# Substitutions in a nanobody designed against a RelE/ParE family toxin

The target is a bacterial toxin of the RelE/ParE family, from a type II toxin-antitoxin system.

Target sequence: MKFGKSDAKRGWDELCRTATANARRAFEVLRAQPCPFPETTRQHRLKGSLRSTTFDGQSYPLWQYEVTSGGRIWYCVDEAKRIVWLLHAGPKHPKATE

Starting nanobody (VHH) sequence: DVQLVESGGGSVQAGGSLRLSCAASGKIPDVYLMGWFRQAPGKEREGVAAGLNVVDATYYADSVKGRFTVSLDNAENTVYLQMNSLKPEDTALYYCAAFDAYKSSDFRPSAVDYWGQGTQVTVSS

Predicted starting complex, target first:
């Protein structure tokens, strides 16, 4: 997992501070299976208008993993290089018990 | 509360260009989608184009792809719509729209938290 933006790293560090166990689980899930099939409610491609993102001049599917009930990460996957690029992390109202 | 103020509408000949802008003021969500809908007389309001403030993700209706470009100025919380190669069927009232991108990923009227007043675009043949 690498950070595509400094704001994404800052948001991820906040999730690690406030929801450490959930953040570790998210890291392990992304390392093992960043693009699951079938998709799950916790880990899926974003829908509709947010289905794709441009990163480093190339279009990728935009994925979400729900770290907590209010905290999530948005990422894309460079399958050729086997890199998960974290593009956004939002610890809005993080609740570790969810 | 959030207020959206559109500008840049007007009349133009077919093949011409216009640029719309919409500035947001007030307490805007940290992660938002902002963009444009349009409504022609007797038709339903339809999504035109939108951009997300935290990653480079954009939406375009099929009818405007390649002709319209949406862009965001995150420092000013302002969205722009560059409309090139305008056609008479682009004639409509254009509405700025914004919503919390954590609540919805679909750019449709039912998802919108805040609407602008609308600006008229008229394209004559």
């Amino acid at each position: 997992m690498k950070f595509g933006k400094s704001d994404a790293k800052r948001g991820w560090d906040e999730l690690c501070r406030t929801a450490t166990a959930n953040a570790r689980r998210a890291f392990e899930v992304l390392r093992a299976q960043p693009c699951p099939f079938p998709e799950t409610t916790r880990q899926h491609r974003l829908k509709g208008s947010l289905r794709s993102t441009t990163f480093d001049g190339q279009s990728y599917p935009l994925w979400q993993y729900e770290v907590t009930s209010g905290g999530r990460i948005w990422y894309c996957v460079d399958e050729a290089k086997r890199i998960v690029w974290l593009l956004h992390a939002g610890p809005k109202h993080p609740k570790a018990t969810e | 509360d959030v207020q959206l103020v559109e500008s840049g509408g007007g009349s133009v000949q077919a093949g011409g260009s216009l640029r719309l802008s919409c500035a947001a003021s007030g307490k805007i969500p940290d992660v938002y989608l902002m963009g444009w809908f349009r409504q022609a007389p007797g038709k339903e309001r339809e999504g035109v184009a939108a951009g997300l403030n935290v990653v480079d993700a954009t939406y375009y209706a099929d009818s405007v792809k390649g002709r319209f470009t949406v862009s965001l100025d995150n420092a000013e919380n302002t969205v722009y719509l560059q409309m090139n190669s305008l056609k008479p069927e682009d004639t409509a009232l254009y509405y700025c729209a914004a919503f919390d991108a954590y609540k919805s990923s679909d750019f449709r009227p039912s998802a919108v938290d805040y609407w602008g007043q609308g600006t008229q675009v008229t394209v004559s043949s």

Residues are numbered sequentially along each chain, not by an antibody scheme. The site on the target includes a loop from Leu46 to Arg51, the following strand from Ser52 to Thr54, and further strand residues, among them Arg72, Trp74, Leu87 and His88. All three of the nanobody's complementarity-determining regions (CDRs) face it.

Every structure and outcome here comes from computational prediction, and none has been measured. Each mutant is compared with its parent, the best design up to that point.

## 1. Tyr59Val and Phe107Met

Tyr59Val with Phe107Met is predicted to weaken binding greatly. In the parent, Tyr59 of CDR2 rests against target Ser49, and the backbone of CDR3 Phe107 hydrogen-bonds to the same serine. Valine may be too short to replace the tyrosine ring, but the mutant cannot be placed reliably on the target. The starting design remains the parent.

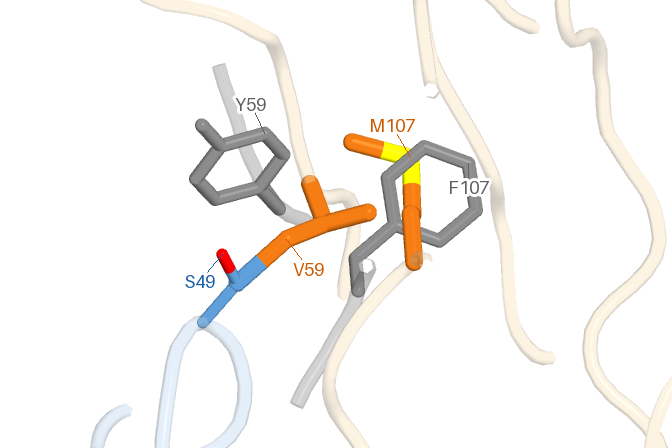
Tyr59Val and Phe107Met beside target Ser49, with old side chains in gray, new ones in orange and target residues in blue. Here and below, any dashes link polar atoms that lie close in one sampled model; some don't hold up in repeat predictions, and the text doesn't count them.

## 2. Leu33Tyr and Asp100Glu

With Leu33Tyr and Asp100Glu, computed binding goes down sharply, and neither is kept. Leu33 of CDR1 lies against target Leu50, whereas Asp100 of CDR3 has no stable partner. A bulky tyrosine could crowd the meeting of the leucines, although there is no dependable model of the mutant complex to show this.

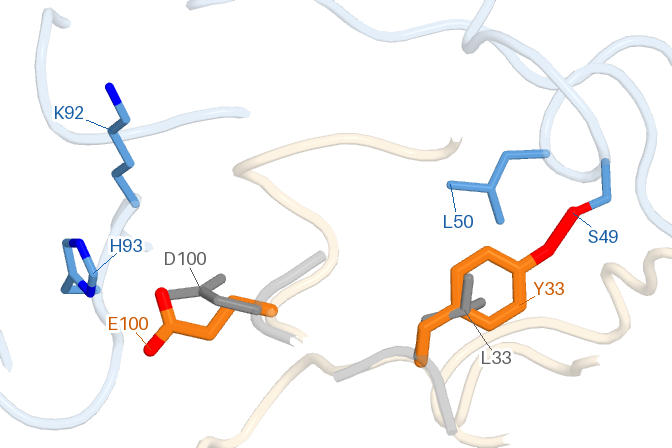
Leu33Tyr and Asp100Glu with target Ser49, Leu50, Lys92 and His93.

## 3. Leu52Met and Phe107Pro

Leu52Met and Phe107Pro leave computed binding about level, so the parent stays. In CDR2, methionine touches target Leu50 and Trp74 as leucine does, consistent with their similar size and hydrophobicity. Proline, which has no amide hydrogen, loses the backbone hydrogen bond to target Ser49, suggesting that this bond is dispensable here.

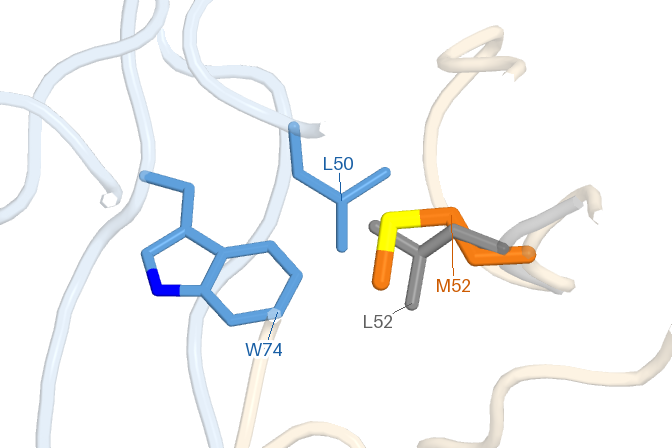
Leu52Met with target Leu50 and Trp74.

## 4. Leu33Ile and Asp100Trp

Leu33Ile together with Asp100Trp is predicted to strengthen binding, and this mutant becomes the parent. Isoleucine preserves the aliphatic contact with target Leu50, while tryptophan, like the aspartate, makes no persistent contact.

Elsewhere, binder Tyr59 now reaches target Leu50. Binder Ser105 exchanges its hydrogen bond to the target backbone at Lys47 for bonds at Gly48 and Leu50, though it stops packing against Leu50. Binder Asp56 also loses its packing with target Thr54. A better fit around the target loop may explain the gain, which cannot be assigned to either substitution alone.

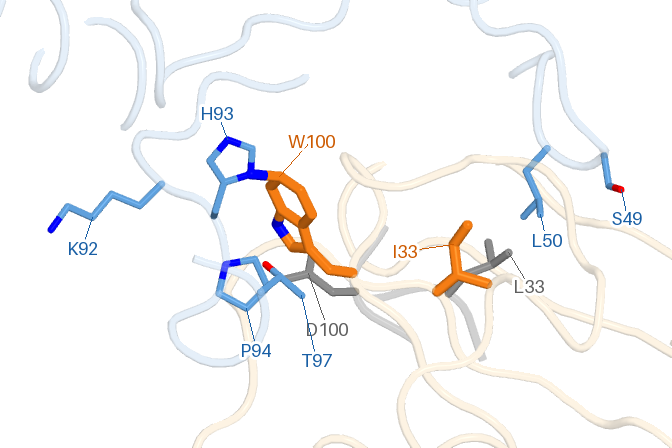
Asp100Trp and Leu33Ile with target Ser49, Leu50, Lys92, His93, Pro94 and Thr97.

## 5. Ala57Ser and Ser105Asn

Computed binding goes down with Ala57Ser and Ser105Asn, and the parent is retained. In CDR2, Ala57 only grazes the target, whereas serine hydrogen-bonds to the backbone of target Leu50 and Ser52. In CDR3, Asn105 keeps the main-chain pairing with target Ser49 and Leu50, rests against Gly48, and trades a bond to the Gly48 backbone for one to that of Leu50. These apparently favorable contacts do not explain the decline.

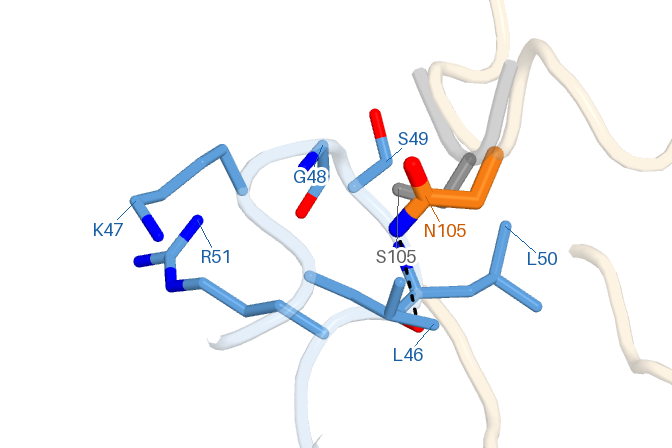
Ser105Asn beside the target loop from Leu46 to Arg51.

## 6. Val31Thr and Val54Thr

The mutant carrying Val31Thr and Val54Thr shows a large fall in computed binding and is discarded. Both valines, in CDR1 and CDR2 respectively, sit against target Trp74, and Val54 also meets target His88. Threonine has a similar shape but brings a hydroxyl that may be costly to bury against these rings. The mutant's own contacts are uncertain.

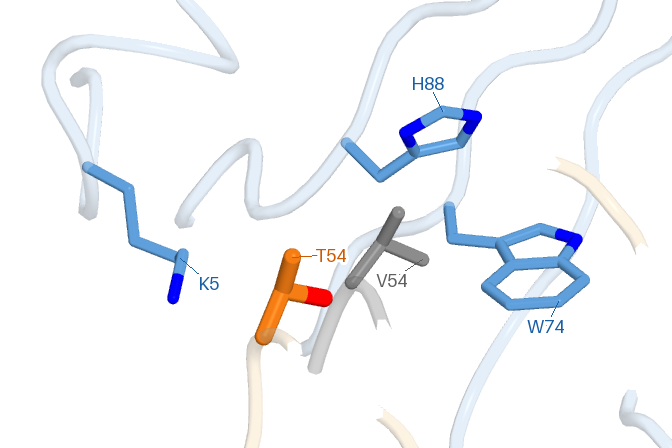
Val54Thr laid onto the parent's pose, with target Lys5, Trp74 and His88.

## 7. Val31Thr and Ser105Asn

Combining Val31Thr with Ser105Asn is predicted to weaken binding severely, so the parent stands. Binder Val31 covers target Trp74 and binder Ser105 holds the target loop, but no reliable arrangement emerges for their replacements. Val31Thr is shared with mutant 6, which points to polarity beside Trp74 as a problem without isolating it.

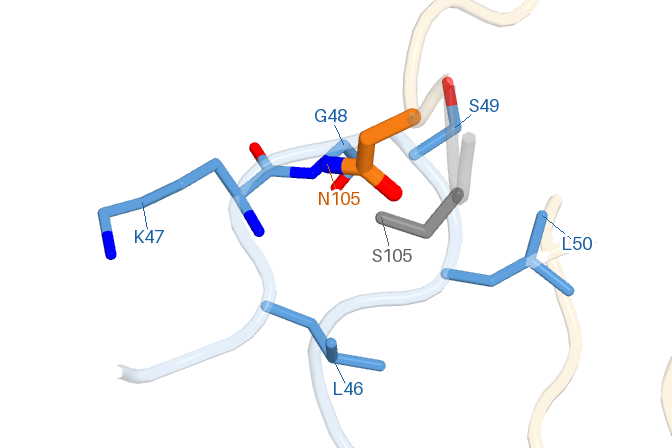
Ser105Asn laid onto the parent's pose, with target Leu46 to Leu50.

## 8. Ser105Asn and Val112Ile

With Ser105Asn and Val112Ile, computed binding goes up, and both are carried forward. Asn105 retains the serine's contacts, including the bond to the backbone of target Gly48, and adds packing against Gly48 and a further bond to the backbone of target Leu50. Its longer amide side chain seems suited to the loop's exposed peptide groups.

Binder Tyr102 gains a backbone hydrogen bond to target Arg72, while binder Leu52 and Val55 lose packing with target Leu50 and Trp74, respectively. Neither residue at CDR3 position 112 has a lasting target contact, but an indirect contribution is possible, especially as Ser105Asn fares poorly in its earlier pairings.

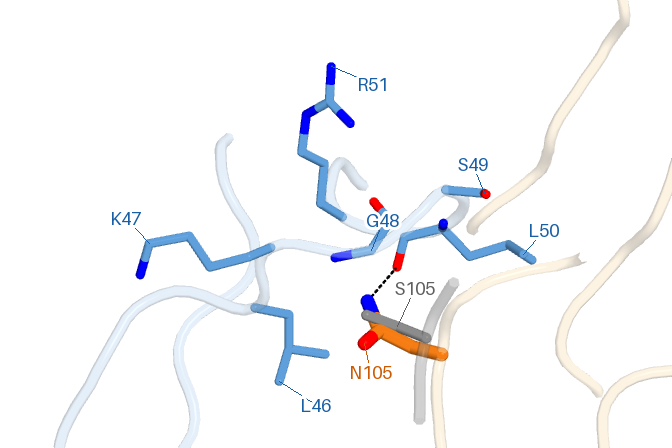
Ser105Asn with target Leu46, Lys47, Gly48, Ser49, Leu50 and Arg51.

## 9. Trp100Asp and Asn105Ser

Trp100Asp and Asn105Ser, both reversions, lower computed binding steeply and are not adopted. In the current parent, Trp100 packs and hydrogen-bonds with target His93, whereas aspartate forms a salt bridge with target Lys92. Ser105 bonds to the target backbone at Lys47 and Ser49, giving up Gly48 and Leu50. Binder Asp106 also loses its bond to the backbone of target Ser49. A looser hold on the loop plausibly outweighs the new contacts.

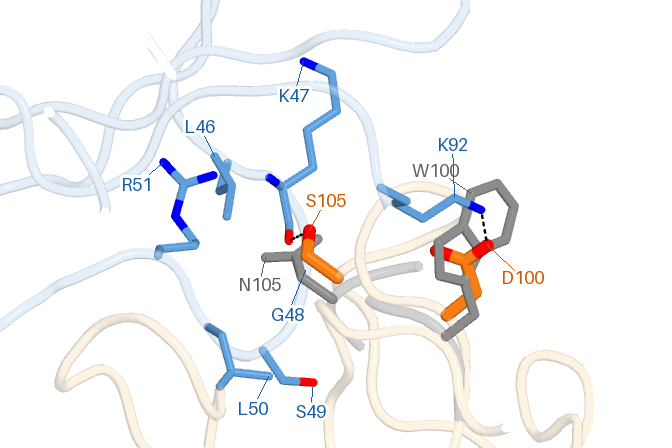
Asn105Ser and Trp100Asp with target Leu46 to Arg51 and Lys92.

## 10. Val31Phe and Asn105Gly

Val31Phe plus Asn105Gly is predicted to weaken binding by a wide margin, leaving the parent in place. Phenylalanine may be too large for the valine's position against target Trp74, and glycine removes the side chain that engages target Gly48 and Leu50. Either could matter, and the modelled complex is too uncertain to distinguish them.

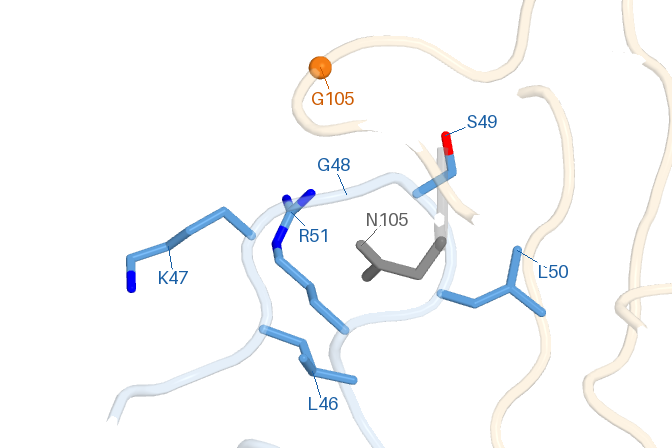
Asn105Gly laid onto the parent's pose, with target Leu46 to Arg51.

## 11. Asp30His and Asp106Leu

Computed binding drops heavily with Asp30His and Asp106Leu, and both are set aside. Asp30 of CDR1 only brushes target Lys92 and His93. Asp106 of CDR3 lies against target Gly48 and hydrogen-bonds to the backbone and side chain of target Ser49. Leucine's side chain cannot make those bonds, a likely cost, although the mutant has no well-defined placement.

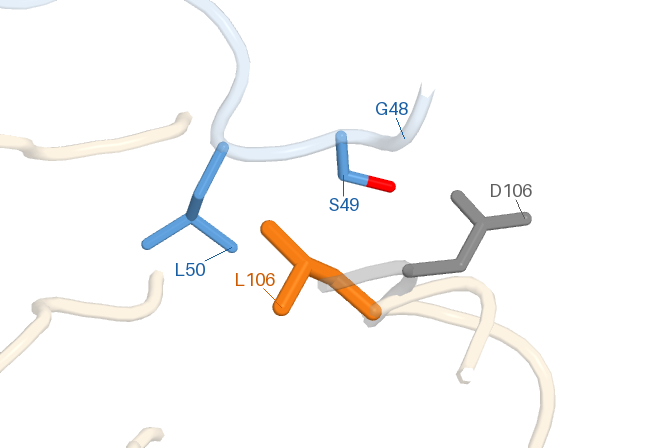
Asp106Leu laid onto the parent's pose, with target Gly48, Ser49 and Leu50.

## 12. Thr58Tyr and Tyr102Arg

Thr58Tyr and Tyr102Arg are predicted to weaken binding greatly and are not kept. CDR2 position 58 is peripheral with either residue. Tyr102 of CDR3, however, nestles against target Arg72, Trp74 and His88 and hydrogen-bonds with Arg72, His88 and the Gly90 backbone. Arginine holds none of these contacts, perhaps because it lacks the ring and brings a like charge toward Arg72. Binder Asn105 also loses its contacts with target Leu46 and Gly48.

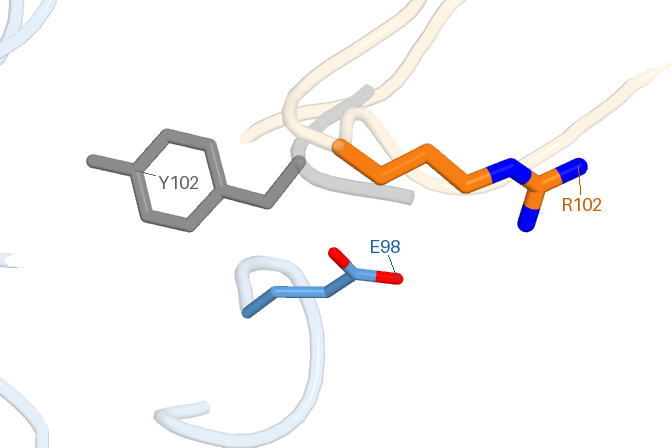
Tyr102Arg with target Glu98, the parent laid onto the mutant's pose.

## 13. Ala57Ser and Asn105Ser

Under Ala57Ser and Asn105Ser, computed binding goes far down, and the parent is unchanged. Ser57 again bonds to the backbone of target Leu50 and Ser52. Ser105, though, merely skims the loop that asparagine grips, and binder Tyr102 loses its backbone bond to target Arg72. The resemblance to mutant 9 suggests that removing Asn105 is the main cost.

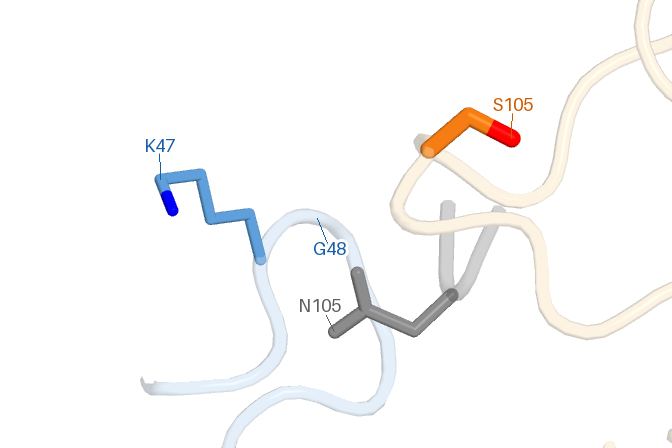
Asn105Ser with target Lys47 and Gly48, the parent laid onto the mutant's pose.

## 14. Ile33Met and Asp56Gln

Ile33Met with Asp56Gln brings a large decrease in computed binding, and the mutant is dropped. In the parent, Ile33 contacts target Leu50, and Asp56 of CDR2 uses its backbone to bond with target Thr53 and Thr54. Longer, more flexible side chains might disturb that packing or the shape of CDR2, but without a trustworthy model the cause stays open.

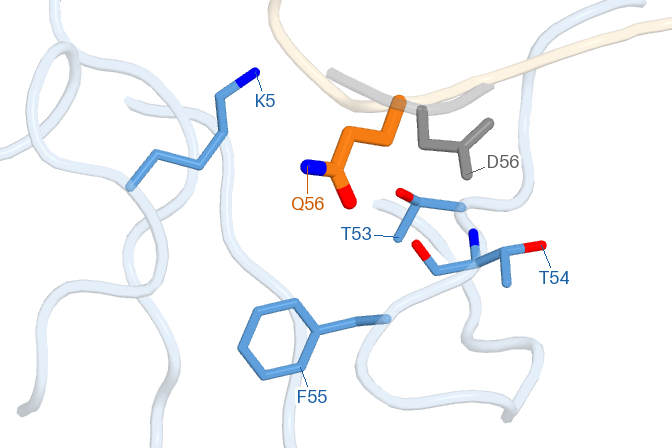
Asp56Gln laid onto the parent's pose, with target Lys5, Thr53, Thr54 and Phe55.

## 15. Pro29Arg and Asp106Pro

Pro29Arg and Asp106Pro are predicted to weaken binding sharply, so neither is retained. The nanobody docks differently. Pro29 of CDR1 rests on target His93, whereas arginine only glances off target Gln33. Pro106 loses the aspartate's contacts with target Gly48 and Ser49. Proline both removes the carboxylate and constrains the backbone, which may unseat CDR3.

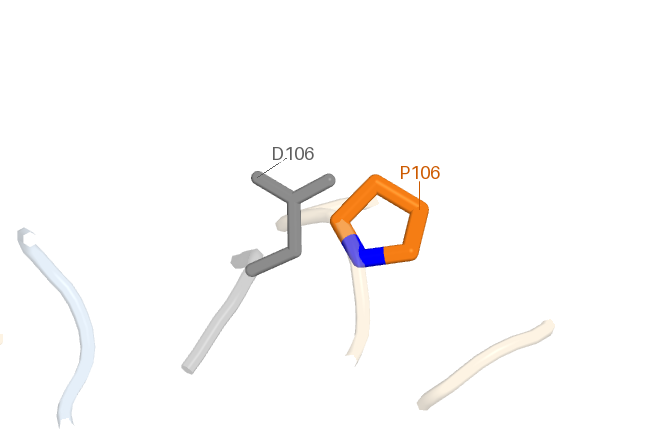
Asp106Pro, with the parent laid onto the mutant's pose and no target residue near enough to draw.

## 16. Ala57Val and Asn105Tyr

With Ala57Val and Asn105Tyr, computed binding falls far below that of the parent, which is kept. Binder Ala57 lies near target Leu50, Ser52 and Thr53, and binder Asn105 fits closely against the target loop. Both replacements add bulk and could crowd these places, though no credible complex is available to check.

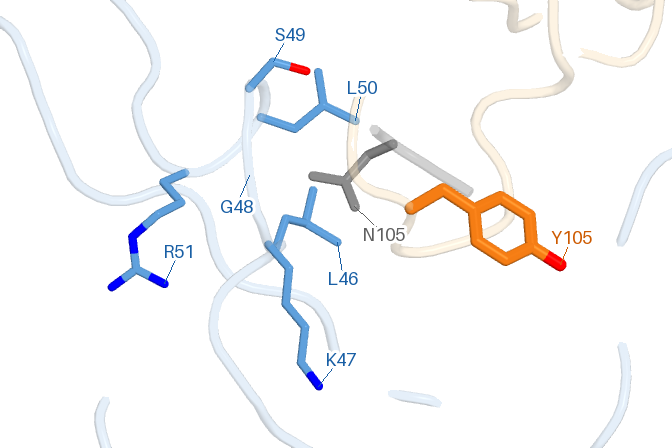
Asn105Tyr with the target loop from Leu46 to Arg51.

## 17. Ala57Ser and Trp100Asp

Ala57Ser with Trp100Asp is predicted to strengthen binding, giving a new parent. Serine turns the alanine's marginal contact into packing against target Leu50 and hydrogen bonds to the backbone of Leu50 and Ser52. Asp100 gives up the tryptophan's contacts with target His93, and binder Asn105 loses its packing with target Leu46 but keeps its hydrogen bonds.

The small hydroxyl is a plausible source of the gain, yet it makes the same bonds in mutants 5 and 13, so context evidently matters. Both substitutions fare poorly when paired with Asn105Ser on the same parent, which further implicates the loss of asparagine in mutants 9 and 13.

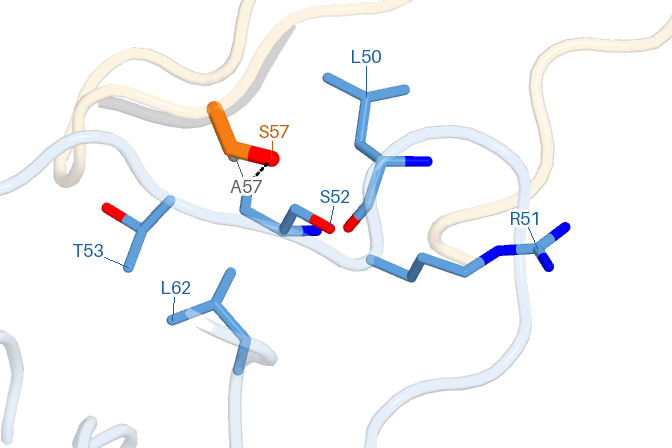
Ala57Ser with target Leu50, Arg51, Ser52, Thr53 and Leu62.

## 18. Asn105Gly and Arg108Glu

Asn105Gly and Arg108Glu send computed binding steeply down and are not adopted. Glycine keeps the main-chain pairing with target Ser49 and Leu50 but loses the side-chain contacts with Gly48 and Leu50. Backbone bonds from binder Val54 to target Lys5 and from binder Tyr102 to target Arg72 also disappear. Main-chain pairing alone thus seems insufficient, although the charge reversal at CDR3 position 108, which has no consistent target contact, could act indirectly.

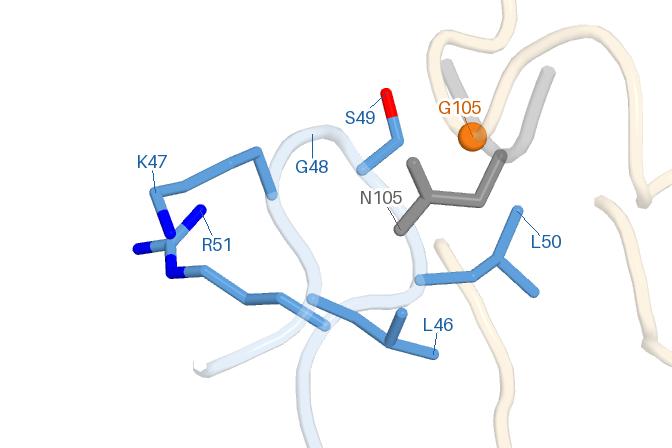
Asn105Gly beside target Leu46 to Arg51.

## The resulting design

The best design overall is mutant 17, which is predicted to bind far more strongly than the starting nanobody. It carries Leu33Ile, Ala57Ser, Ser105Asn and Val112Ile, with position 100 returned to aspartate, and its interface is modelled with confidence.

Final sequence: DVQLVESGGGSVQAGGSLRLSCAASGKIPDVYIMGWFRQAPGKEREGVAAGLNVVDSTYYADSVKGRFTVSLDNAENTVYLQMNSLKPEDTALYYCAAFDAYKSNDFRPSAIDYWGQGTQVTVSS

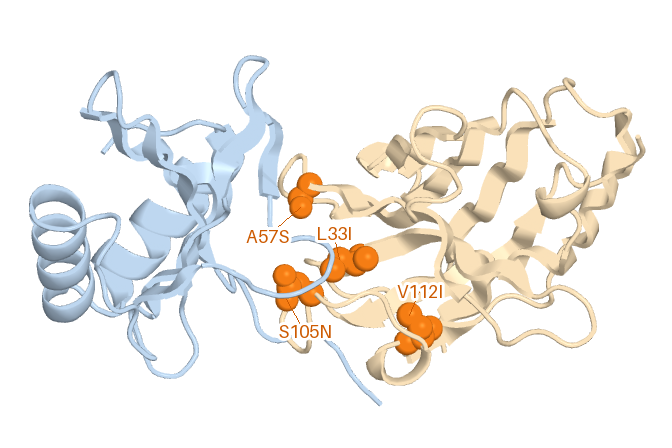
The whole final complex, with the target in pale blue, the binder in pale orange and side chains that differ from the start as orange spheres.

## What the target wants from a binder

Because every mutant carries two substitutions, preferences at single positions are inferences. Along the target loop from Gly48 to Leu50, the predictions favor main-chain pairing reinforced by compact polar side chains, namely binder Asn105 and Asp106. Binder Ser57 and the backbone of Asp56 extend the hydrogen bonding to the target strand from Ser52 to Thr54, with the serine favored alongside Asp100, Asn105 and Ile112.

Elsewhere the predictions favor hydrophobic and aromatic packing. Binder Ile33 and Tyr59 cover target Leu50, binder Val31, Leu52 and Val54 surround target Trp74, and binder Val55 meets target Leu62 and Leu87. Binder Tyr102 offers both a ring and hydrogen bonds to the patch formed by target Arg72, Trp74 and His88. Methionine at binder position 52 and proline at 107 are tolerated together.

The predictions disfavor mutants that replace binder Asn105, Asp106 or Tyr102, put threonine against target Trp74, shorten binder Tyr59, or introduce bulkier or longer side chains at binder positions 31 and 33.